The target is a DsbA family protein from Pontivivens ytuae.

Target sequence: MSRRDSLKTAAALAALGLMPGAAFAQEGEGPLTRTFSIGEDDAPVHIIEYASLTCPHCATFHTSVFPRLREEYVDGGQVRFEFREVYFDRLGLWGGMLARCGGGMRYFGIVDLLLKNQPAWSRAASPTDAVAELRRIGAQAGLTEAQMDECLADAELAEALVAKYQEHMEEHAISGTPAFVINGRMHSNMSYDDFTRLIDAELS

Starting minibinder sequence: MTLEELLEAFEEALKRGDKFEAGRVFFQIRKAVKELRERGVDVPDEVAEEIKRLLRKHGYDIDDLVWQIALQKLRRQ

In silico complex, binder last:
């Protein structure tokens, strides 16, 4: 492998990140790749959930545990809850793109609907049926057809989401979903009672 | 880790069916390739082709959008 002295402007500038005609491209940044969290920014406990939108255990957590956790701790200011997506295949990626339609203003509402309706879209009989179910969920959340046309066809968004997911995998070594990082410590899925025990310990 | 050691670790994770570790090692490979290219080393497209070969060998769908996006950064364009 030899170093190549490129006097061509593109090659030299590419090595330095100053490519002609590509100036100022910013990968993995933007309002749609921002951190999505709920709760007070200064909450004493920070919980990160790593979840695949197609994972049945993630759907169960969000329908049977998360509502209590939100009511008891997030709404009261004790917990800030951050949601980080894991992408195994195109279905989960499409779900993450849908949640960001309309500028991401409806992110958690759409995530909630996706997880509540997971069988209908994630186990649809065909990719066409899956997209139809995703669009029905987006419409239920208040997205227009034009908004969904734009966001679901957005290749730059898809690339940025995969890049962000890869960055998160460097930050935390997870071995399954859902996984939780509570004030920096990794945990596998757990019961509501286990969550309260861990949160209350951090609050004392 | 060298790029060769990372490719070995990648295959070992694929053999175990450990998709989370395979993803983590893949990211390390991408980072190593980026760093080499920033230093002016010409990293050939054979790295991306070897990763595709390993993915196919172990039953992964390399045509899936997630893998297509992940692989594009390894190629020289």
């Amino acid at each position: 492998m030899s170093r190549r002295d490129s006097l061509k402007t593109a090659a030299a500038l590419a090595a330095l990140g100053l490519m002609p005609g590509a100036a100022f491209a910013q990968e993995g940044e933007g309002p749609l790749t921002r951190t999505f969290s709920i709760g007070e920014d200064d909450a004493p406990v920070h919980i990160i959930e790593y979840a695949s939108l197609t994972c049945p255990h993630c759907a169960t957590f969000h329908t049977s545990v998360f509502p209590r956790l939100r009511e008891e701790y997030v709404d009261g200011g004790q917990v800030r809850f951050e949601f980080r997506e894991v992408y195994f295949d195109r279905l989960g990626l499409w779900g993450g793109m849908l949640a960001r339609c309309g500028g991401g203003m409806r992110y958690f509402g759409i995530v909630d609907l996706l997880l509540k309706n997971q069988p209908a879209w994630s186990r649809a009989a065909s990719p066409t049926d899956a997209v139809a179910e995703l669009r029905r969920i987006g419409a239920q959340a208040g997205l227009t057809e034009a908004q969904m046309d734009e966001c679901l066809a957005d290749a730059e968004l898809a690339e940025a989401l995969v890049a962000k997911y890869q960055e998160h995998m460097e930050e935390h070594a997870i071995s399954g979903t859902p996984a939780f990082v509570i004030n920096g410590r990794m945990h596998s899925n757990m019961s509501y009672d286990d969550f309260t025990r861990l949160i209350d310990a951090e609050l004392s | 880790m060298t790029l060769e050691e990372l490719l070995e670790a990648f295959e070992e994770a694929l053999k175990r069916g450990d998709k989370f570790e395979a993803g983590r090692v893949f990211f390390q490979i991408r980072k190593a390739v980026k760093e080499l290219r920033e230093r002016g080393v010409d990293v050939p497209d054979e790295v991306a082709e070897e990763i595709k070969r390993l993915l196919r060998k172990h039953g992964y769908d390399i045509d899936d959008l997630v893998w297509q996006i992940a692989l594009q950064k390894l190629r020289r364009q």

The structures and outcomes described here are all computed predictions, and none has been checked by experiment.

## Trial 1: Position 70

The substitution p.Ala70Gly, in the binder's helix 4, is predicted to impair binding severely relative to the starting design. Ala70 only grazes target Gln166, yet the variant cannot be placed reliably. So slight a contact hardly explains the loss; more plausibly, glycine's flexibility destabilizes the helix.

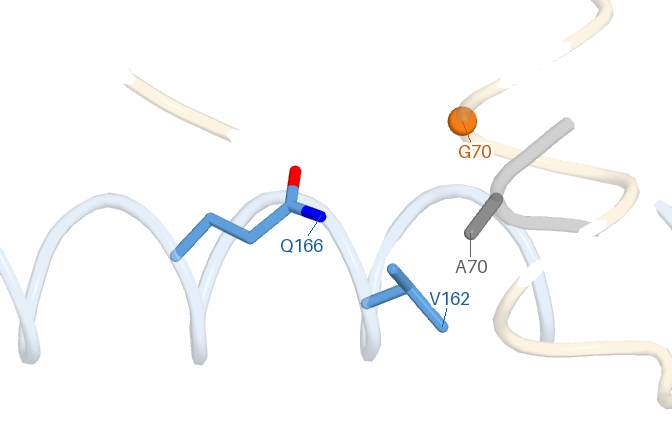
The p.Ala70Gly site, with the old side chain gray, the new residue orange, and target Val162 and Gln166 blue. Dashes in these pictures mark polar contacts in a single prediction; a bond that most other predictions lack is treated as absent in the text.

## Trial 2: Positions 20 and 72

With p.Phe20His and p.Gln72Ile, the design ranks far lower. Binder Phe20 lies against target Phe88 and the loop from Ile174 to Thr177, whereas Gln72 just brushes target Glu159. The smaller, more polar histidine may suit that surface poorly, but with paired changes and no dependable model of the complex, the cause stays open.

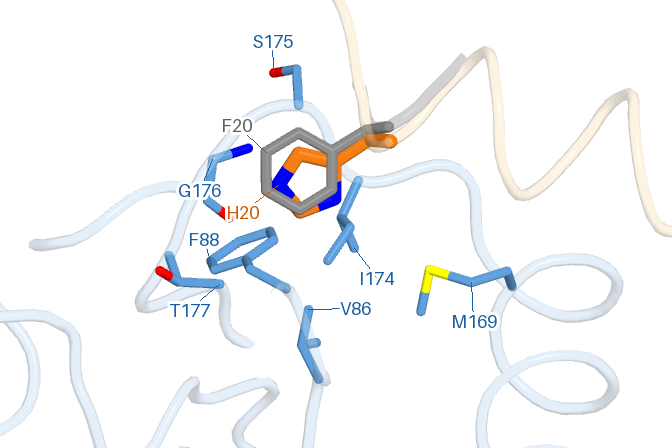
Overlay of p.Phe20His on the earlier pose, beside target Phe88 and Ile174 to Thr177.

## Trial 3: Positions 65 and 72

Combining p.Leu65Tyr with p.Gln72Trp is expected to reduce affinity sharply. Binder Leu65 makes a hydrophobic contact with target Leu93, and Gln72 is peripheral. With both aromatics on helix 4, the binding mode becomes uncertain; either ring could be too bulky.

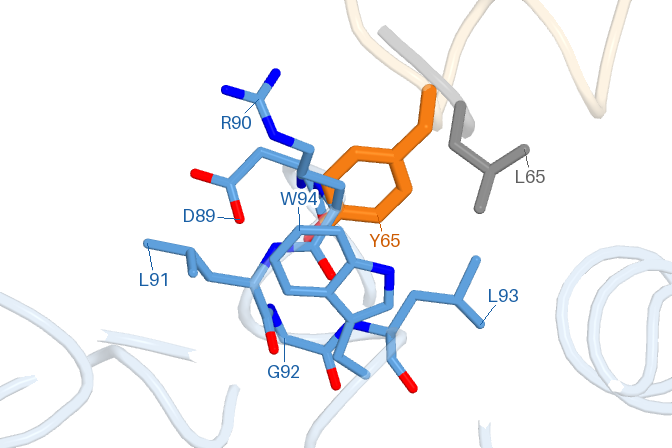
Target Asp89 to Trp94 around p.Leu65Tyr, laid onto the earlier pose.

## Trial 4: Positions 44 and 69

After p.Pro44Met and p.Ile69Met, predicted binding is greatly reduced. Binder Pro44, in helix 3, has no lasting target contact, while Ile69 rests on target Ala158, Glu159 and Val162. The variant finds no convincing placement. Flexible methionine may fit this helical patch less well than branched isoleucine, though removing the proline could also affect the fold.

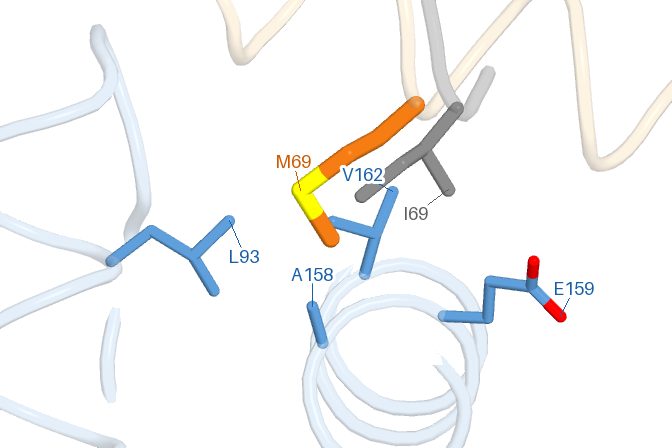
Overlay of p.Ile69Met on the earlier pose, near target Ala158, Glu159 and Val162.

## Trial 5: Positions 23 and 73

Together, p.Gly23His and p.Lys73Arg are predicted to improve binding greatly. Where Gly23 in binder helix 2 offered no stable contact, histidine meets target Phe88 and Tyr165 and hydrogen-bonds to the tyrosine. Binder Lys73 formed a salt bridge with target Glu27; arginine instead lies against Ala163 and hydrogen-bonds to Gln166.

Elsewhere, binder Arg24 trades contact with target Ala173 for a hydrogen bond to the Ile174 backbone. Binder Arg76 gains a salt bridge to target Glu159, and binder Lys31 loses its bridge to Glu170. Filling space with groups that can also hydrogen-bond probably helps, although the credit cannot be divided. Both substitutions enter the running best.

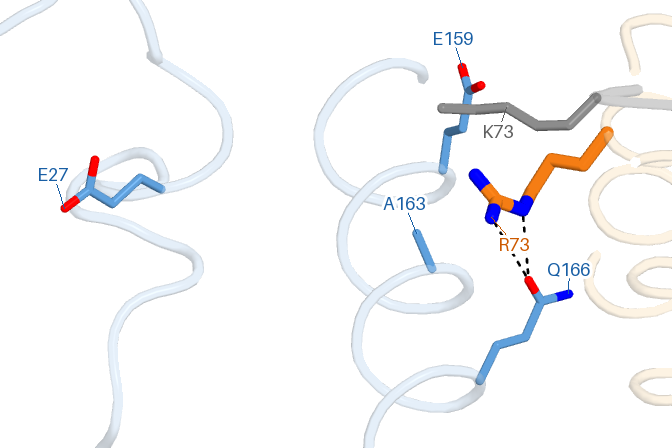
Close-up of p.Lys73Arg with target Glu27, Glu159, Ala163 and Gln166.

## Trial 6: Positions 26 and 61

The variant carrying p.Phe26Trp and p.Asp61Asn ranks far below the running best. Binder Phe26 had no persistent contact, and tryptophan only skims target Gln166. Residue 61 stays at the edge of target Arg90, but the binder shifts. Added bulk or lost attraction to the arginine might be responsible; these faint contacts do not settle it.

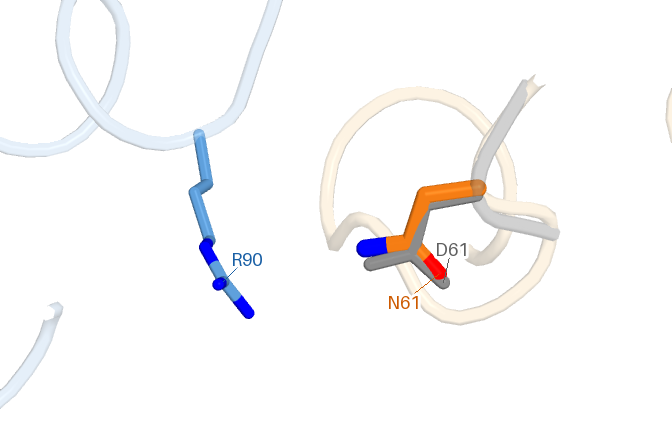
Target Arg90 beside p.Asp61Asn, with the old binder laid onto the new pose.

## Trial 7: Position 41

On its own, p.Val41Glu is expected to enhance affinity, and it is carried forward. Neither residue in this binder loop engages the target consistently, so contacts do not explain the gain. A charged side chain may simply suit the loop better than a hydrophobic one.

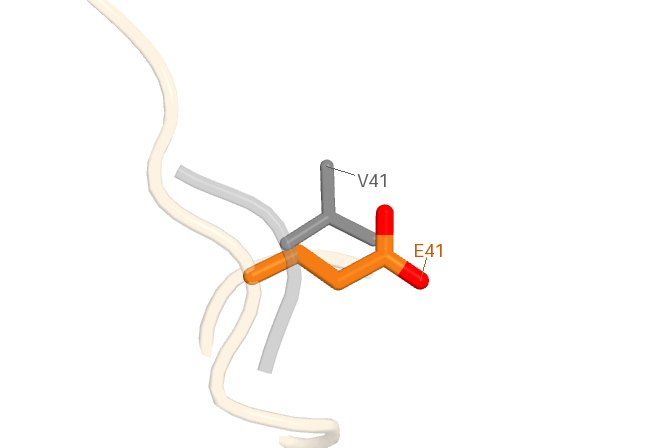
Close-up of p.Val41Glu, with no target residue near enough to draw.

## Trial 8: Positions 27 and 64

Introducing p.Phe27Thr and p.Asp64Tyr is predicted to impair binding heavily. Binder Phe27 covers target Tyr165, Gln166 and Met169, whereas threonine touches Glu170 instead. Binder Asp64 sits against target Asp89 and Arg90, holding the arginine through a backbone hydrogen bond and a salt bridge; tyrosine keeps none of this. The binder moves, and its His23 loses the Phe88 contact and Tyr165 hydrogen bond. Either substitution could be costly.

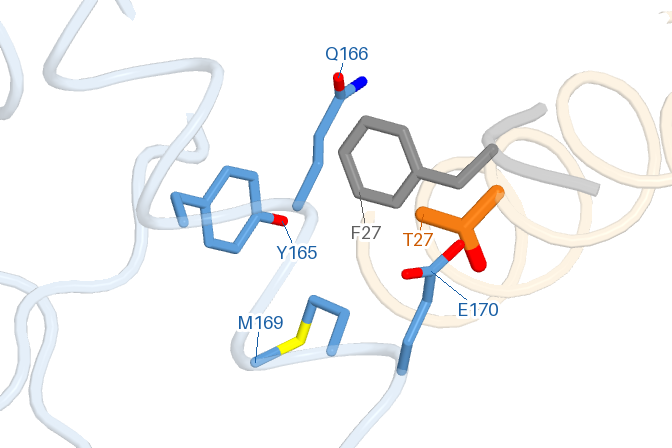
The p.Phe27Thr site facing target Tyr165, Gln166, Met169 and Glu170.

## Trial 9: Position 64

With p.Asp64Tyr alone, predicted binding is again much reduced. Tyrosine now leans on target Arg90, but the hydrogen bond, salt bridge and Asp89 contact are gone. This target loop seems to prefer a compact hydrogen-bond acceptor. The substitution is damaging by itself, which leaves the effect of threonine at binder position 27 unresolved.

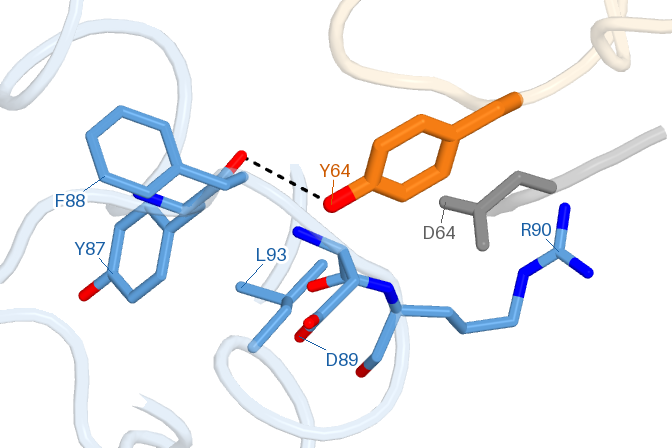
Close-up of p.Asp64Tyr with target Tyr87 to Arg90 and Leu93.

## Trial 10: Positions 20 and 64

Pairing p.Phe20Leu with p.Asp64Glu gives a design that ranks far lower. Leucine keeps target Phe88 and Ile174 to Gly176 but gives up Val86 and Thr177. Glutamate reproduces the aspartate's interactions, while binder His23 loses target Phe88 and binder Val66 exchanges target Asp89 for Tyr87. The longer acid may strain the local fit, but the contacts identify no clear cause.

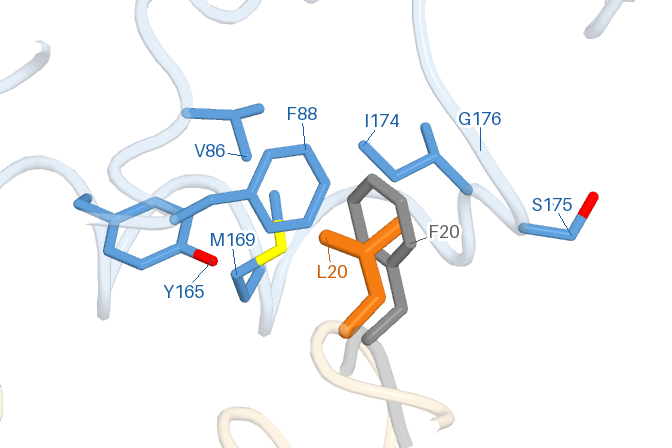
Target Val86, Phe88 and Ile174 to Gly176 around p.Phe20Leu.

## Trial 11: Position 24

The substitution p.Arg24Val is expected to reduce affinity substantially. Binder Arg24 donates a hydrogen bond to the backbone of target Ile174. Valine's short, nonpolar side chain cannot do so and scarcely reaches Met169 and Ile174. Binder His23 also loses its packing against target Tyr165, suggesting that the arginine helps seat helix 2.

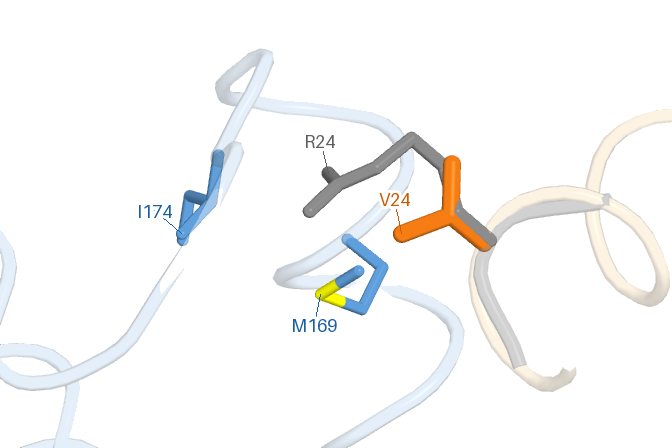
Target Met169 and Ile174 beside p.Arg24Val, with the old binder laid onto the new pose.

## Trial 12: Positions 64 and 69

With p.Asp64Gln and p.Ile69Leu, predicted binding falls steeply. Glutamine only brushes the target loop, without the aspartate's bonds to Arg90. Leucine retains target Ala158 but loses Glu159 and Val162, and binder Arg73 swaps its hydrogen bond to target Gln166 for a salt bridge to Glu159. Both substituted sites loosen, so both may contribute.

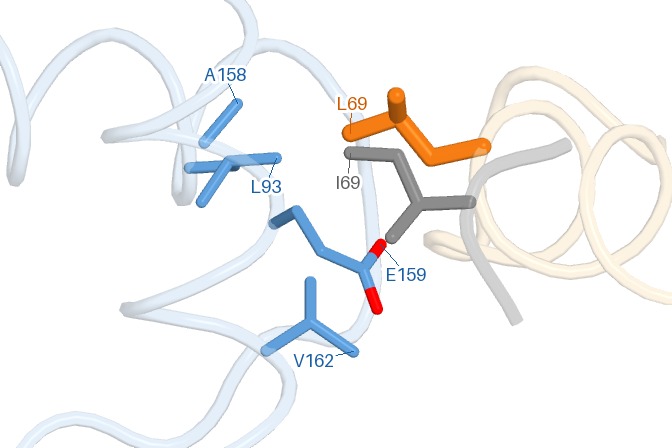
Close-up of p.Ile69Leu with target Leu93, Ala158, Glu159 and Val162.

## Trial 13: Positions 20 and 30

The combination of p.Phe20Tyr and p.Arg30Ala ranks higher and becomes the running best. Tyrosine preserves the ring's contacts except target Val86, and adds hydrogen bonds to the backbone and side chain of Thr177. Binder residue 30 remains marginal to target Gln166. The pose shifts, and binder Val66 picks up target Tyr87. The new hydrogen bonds are an attractive explanation, but removing the arginine may matter too.

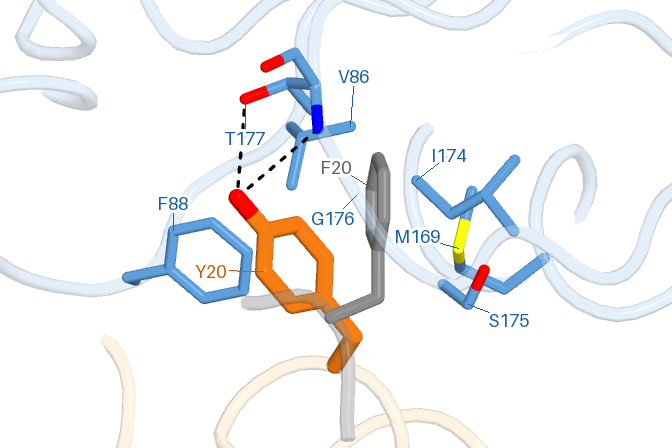
The p.Phe20Tyr site among target Val86, Phe88 and Ile174 to Thr177.

## Trial 14: Positions 19 and 20

Making p.Lys19Tyr and p.Tyr20Asn is predicted to impair binding severely. Binder Lys19 and Tyr20 both rest against target Phe88, and after their replacement no trustworthy binding mode emerges. Small, polar asparagine probably covers this hydrophobic patch poorly, and a ring at position 19 may bring its own problems.

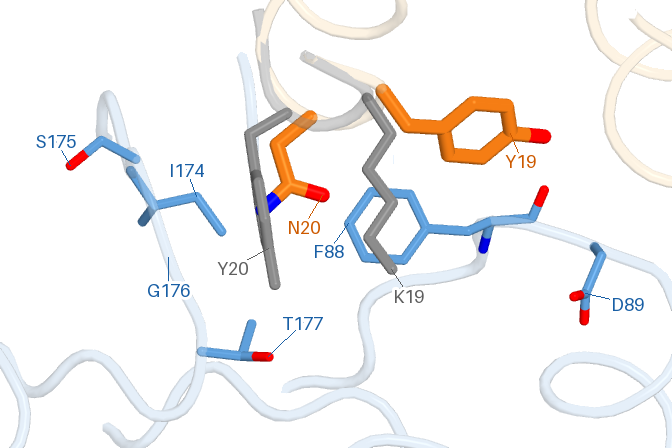
Overlay of p.Tyr20Asn and p.Lys19Tyr on the earlier pose, near target Phe88, Asp89 and Ile174 to Thr177.

## Trial 15: Positions 64 and 69

A design with p.Asp64Tyr and p.Ile69Phe ranks far lower. Tyrosine lets go of target Asp89 and Arg90, while phenylalanine touches Ala158 and Glu159 but misses Val162, and the binder repositions. Since the tyrosine was already harmful alone, this says little about the phenylalanine.

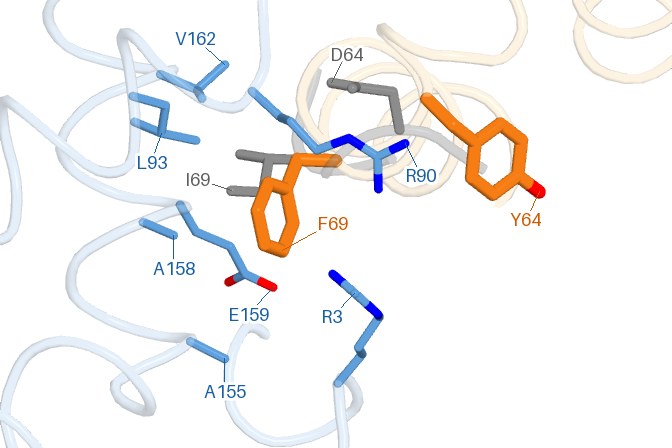
Close-up of p.Ile69Phe and p.Asp64Tyr with target Arg90, Leu93, Ala158, Glu159 and Val162.

## Trial 16: Positions 20 and 65

Jointly, p.Tyr20Leu and p.Leu65Gln are expected to enhance affinity, and both are kept. Binder Leu20 surrenders target Thr177 but still covers Phe88 and Ile174 to Gly176. Binder Gln65 maintains the contact with target Leu93 and adds a hydrogen bond to Trp94.

The gain comes although binder Asp61 and Asp64 lose their salt bridges to target Arg90, and His23 loses a hydrogen bond to the target's Tyr87 backbone. The glutamine amide may compensate, though it is not tested alone. Leucine is evidently acceptable at position 20 here, which casts suspicion on Glu64 in trial 10, albeit in a different background.

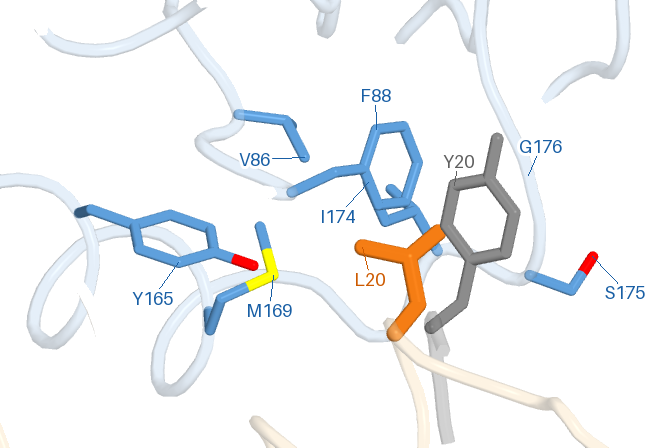
Target Phe88 and Ile174 to Gly176 around p.Tyr20Leu.

## Trial 17: Position 65

Following p.Gln65Lys, predicted binding is reduced, so glutamine stays. Lysine still lies along target Leu93, but the Trp94 hydrogen bond disappears, as does binder Arg73's contact with target Glu159. Unlike an amide, lysine's charged amine cannot accept a hydrogen bond, which may account for the decline.

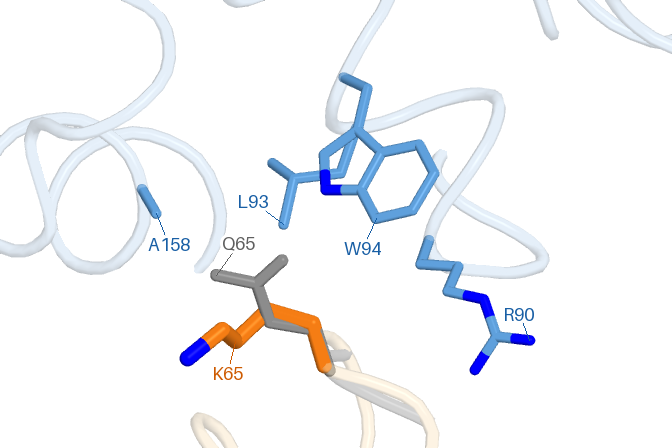
Close-up of p.Gln65Lys with target Arg90, Leu93, Trp94 and Ala158.

## The overall best design

The design from trial 16 is the overall best and ranks far above the start. It carries p.Phe20Leu, p.Gly23His, p.Arg30Ala, p.Val41Glu, p.Leu65Gln and p.Lys73Arg.

Final sequence: MTLEELLEAFEEALKRGDKLEAHRVFFQIAKAVKELRERGEDVPDEVAEEIKRLLRKHGYDIDDQVWQIALQRLRRQ

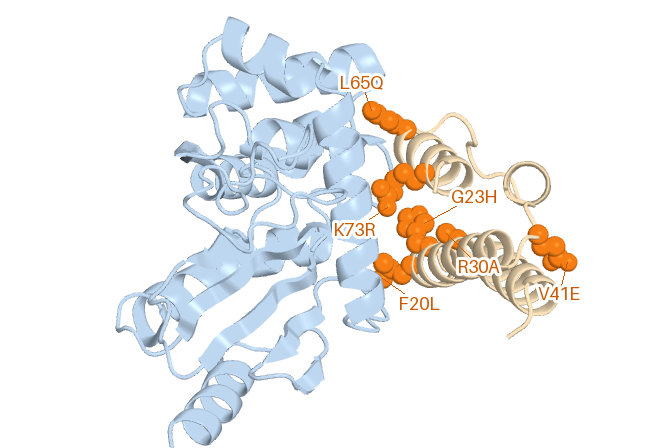
The final complex, with the target pale blue, the binder pale orange and side chains that differ from the start as orange spheres.

## What this target wants

On binder helix 2, the predictions favor hydrophobic cover combined with hydrogen bonding. Leucine or a large aromatic at position 20 joins Lys19 against target Phe88 and reaches the Ile174 loop. Histidine at 23 spans target Phe88 and Tyr165, arginine at 24 supplies a long donor for the Ile174 backbone, and phenylalanine at 27 covers Tyr165, Gln166 and Met169.

In the binder's loop and helix 4, they favor aspartate at 64, apparently for its short reach and its hydrogen bond to the target's Arg90 backbone, since the best design lacks that salt bridge. Glutamine at 65 suits target Leu93 and Trp94. Branched hydrophobic residues sit alongside it, with Val66 against target Tyr87, Asp89 and Leu93, and Ile69 against Ala158, Glu159 and Val162. Arginines at 73 and 76 pair with target Glu27 and Glu159, respectively, and Arg73 also hydrogen-bonds to Gln166.

Single substitutions argue against valine at 24, tyrosine at 64, lysine at 65 and glycine at 70. The predictions also disfavor small polar residues at 20, other replacements for Asp64 and changes to Ile69, though that evidence comes only from paired substitutions.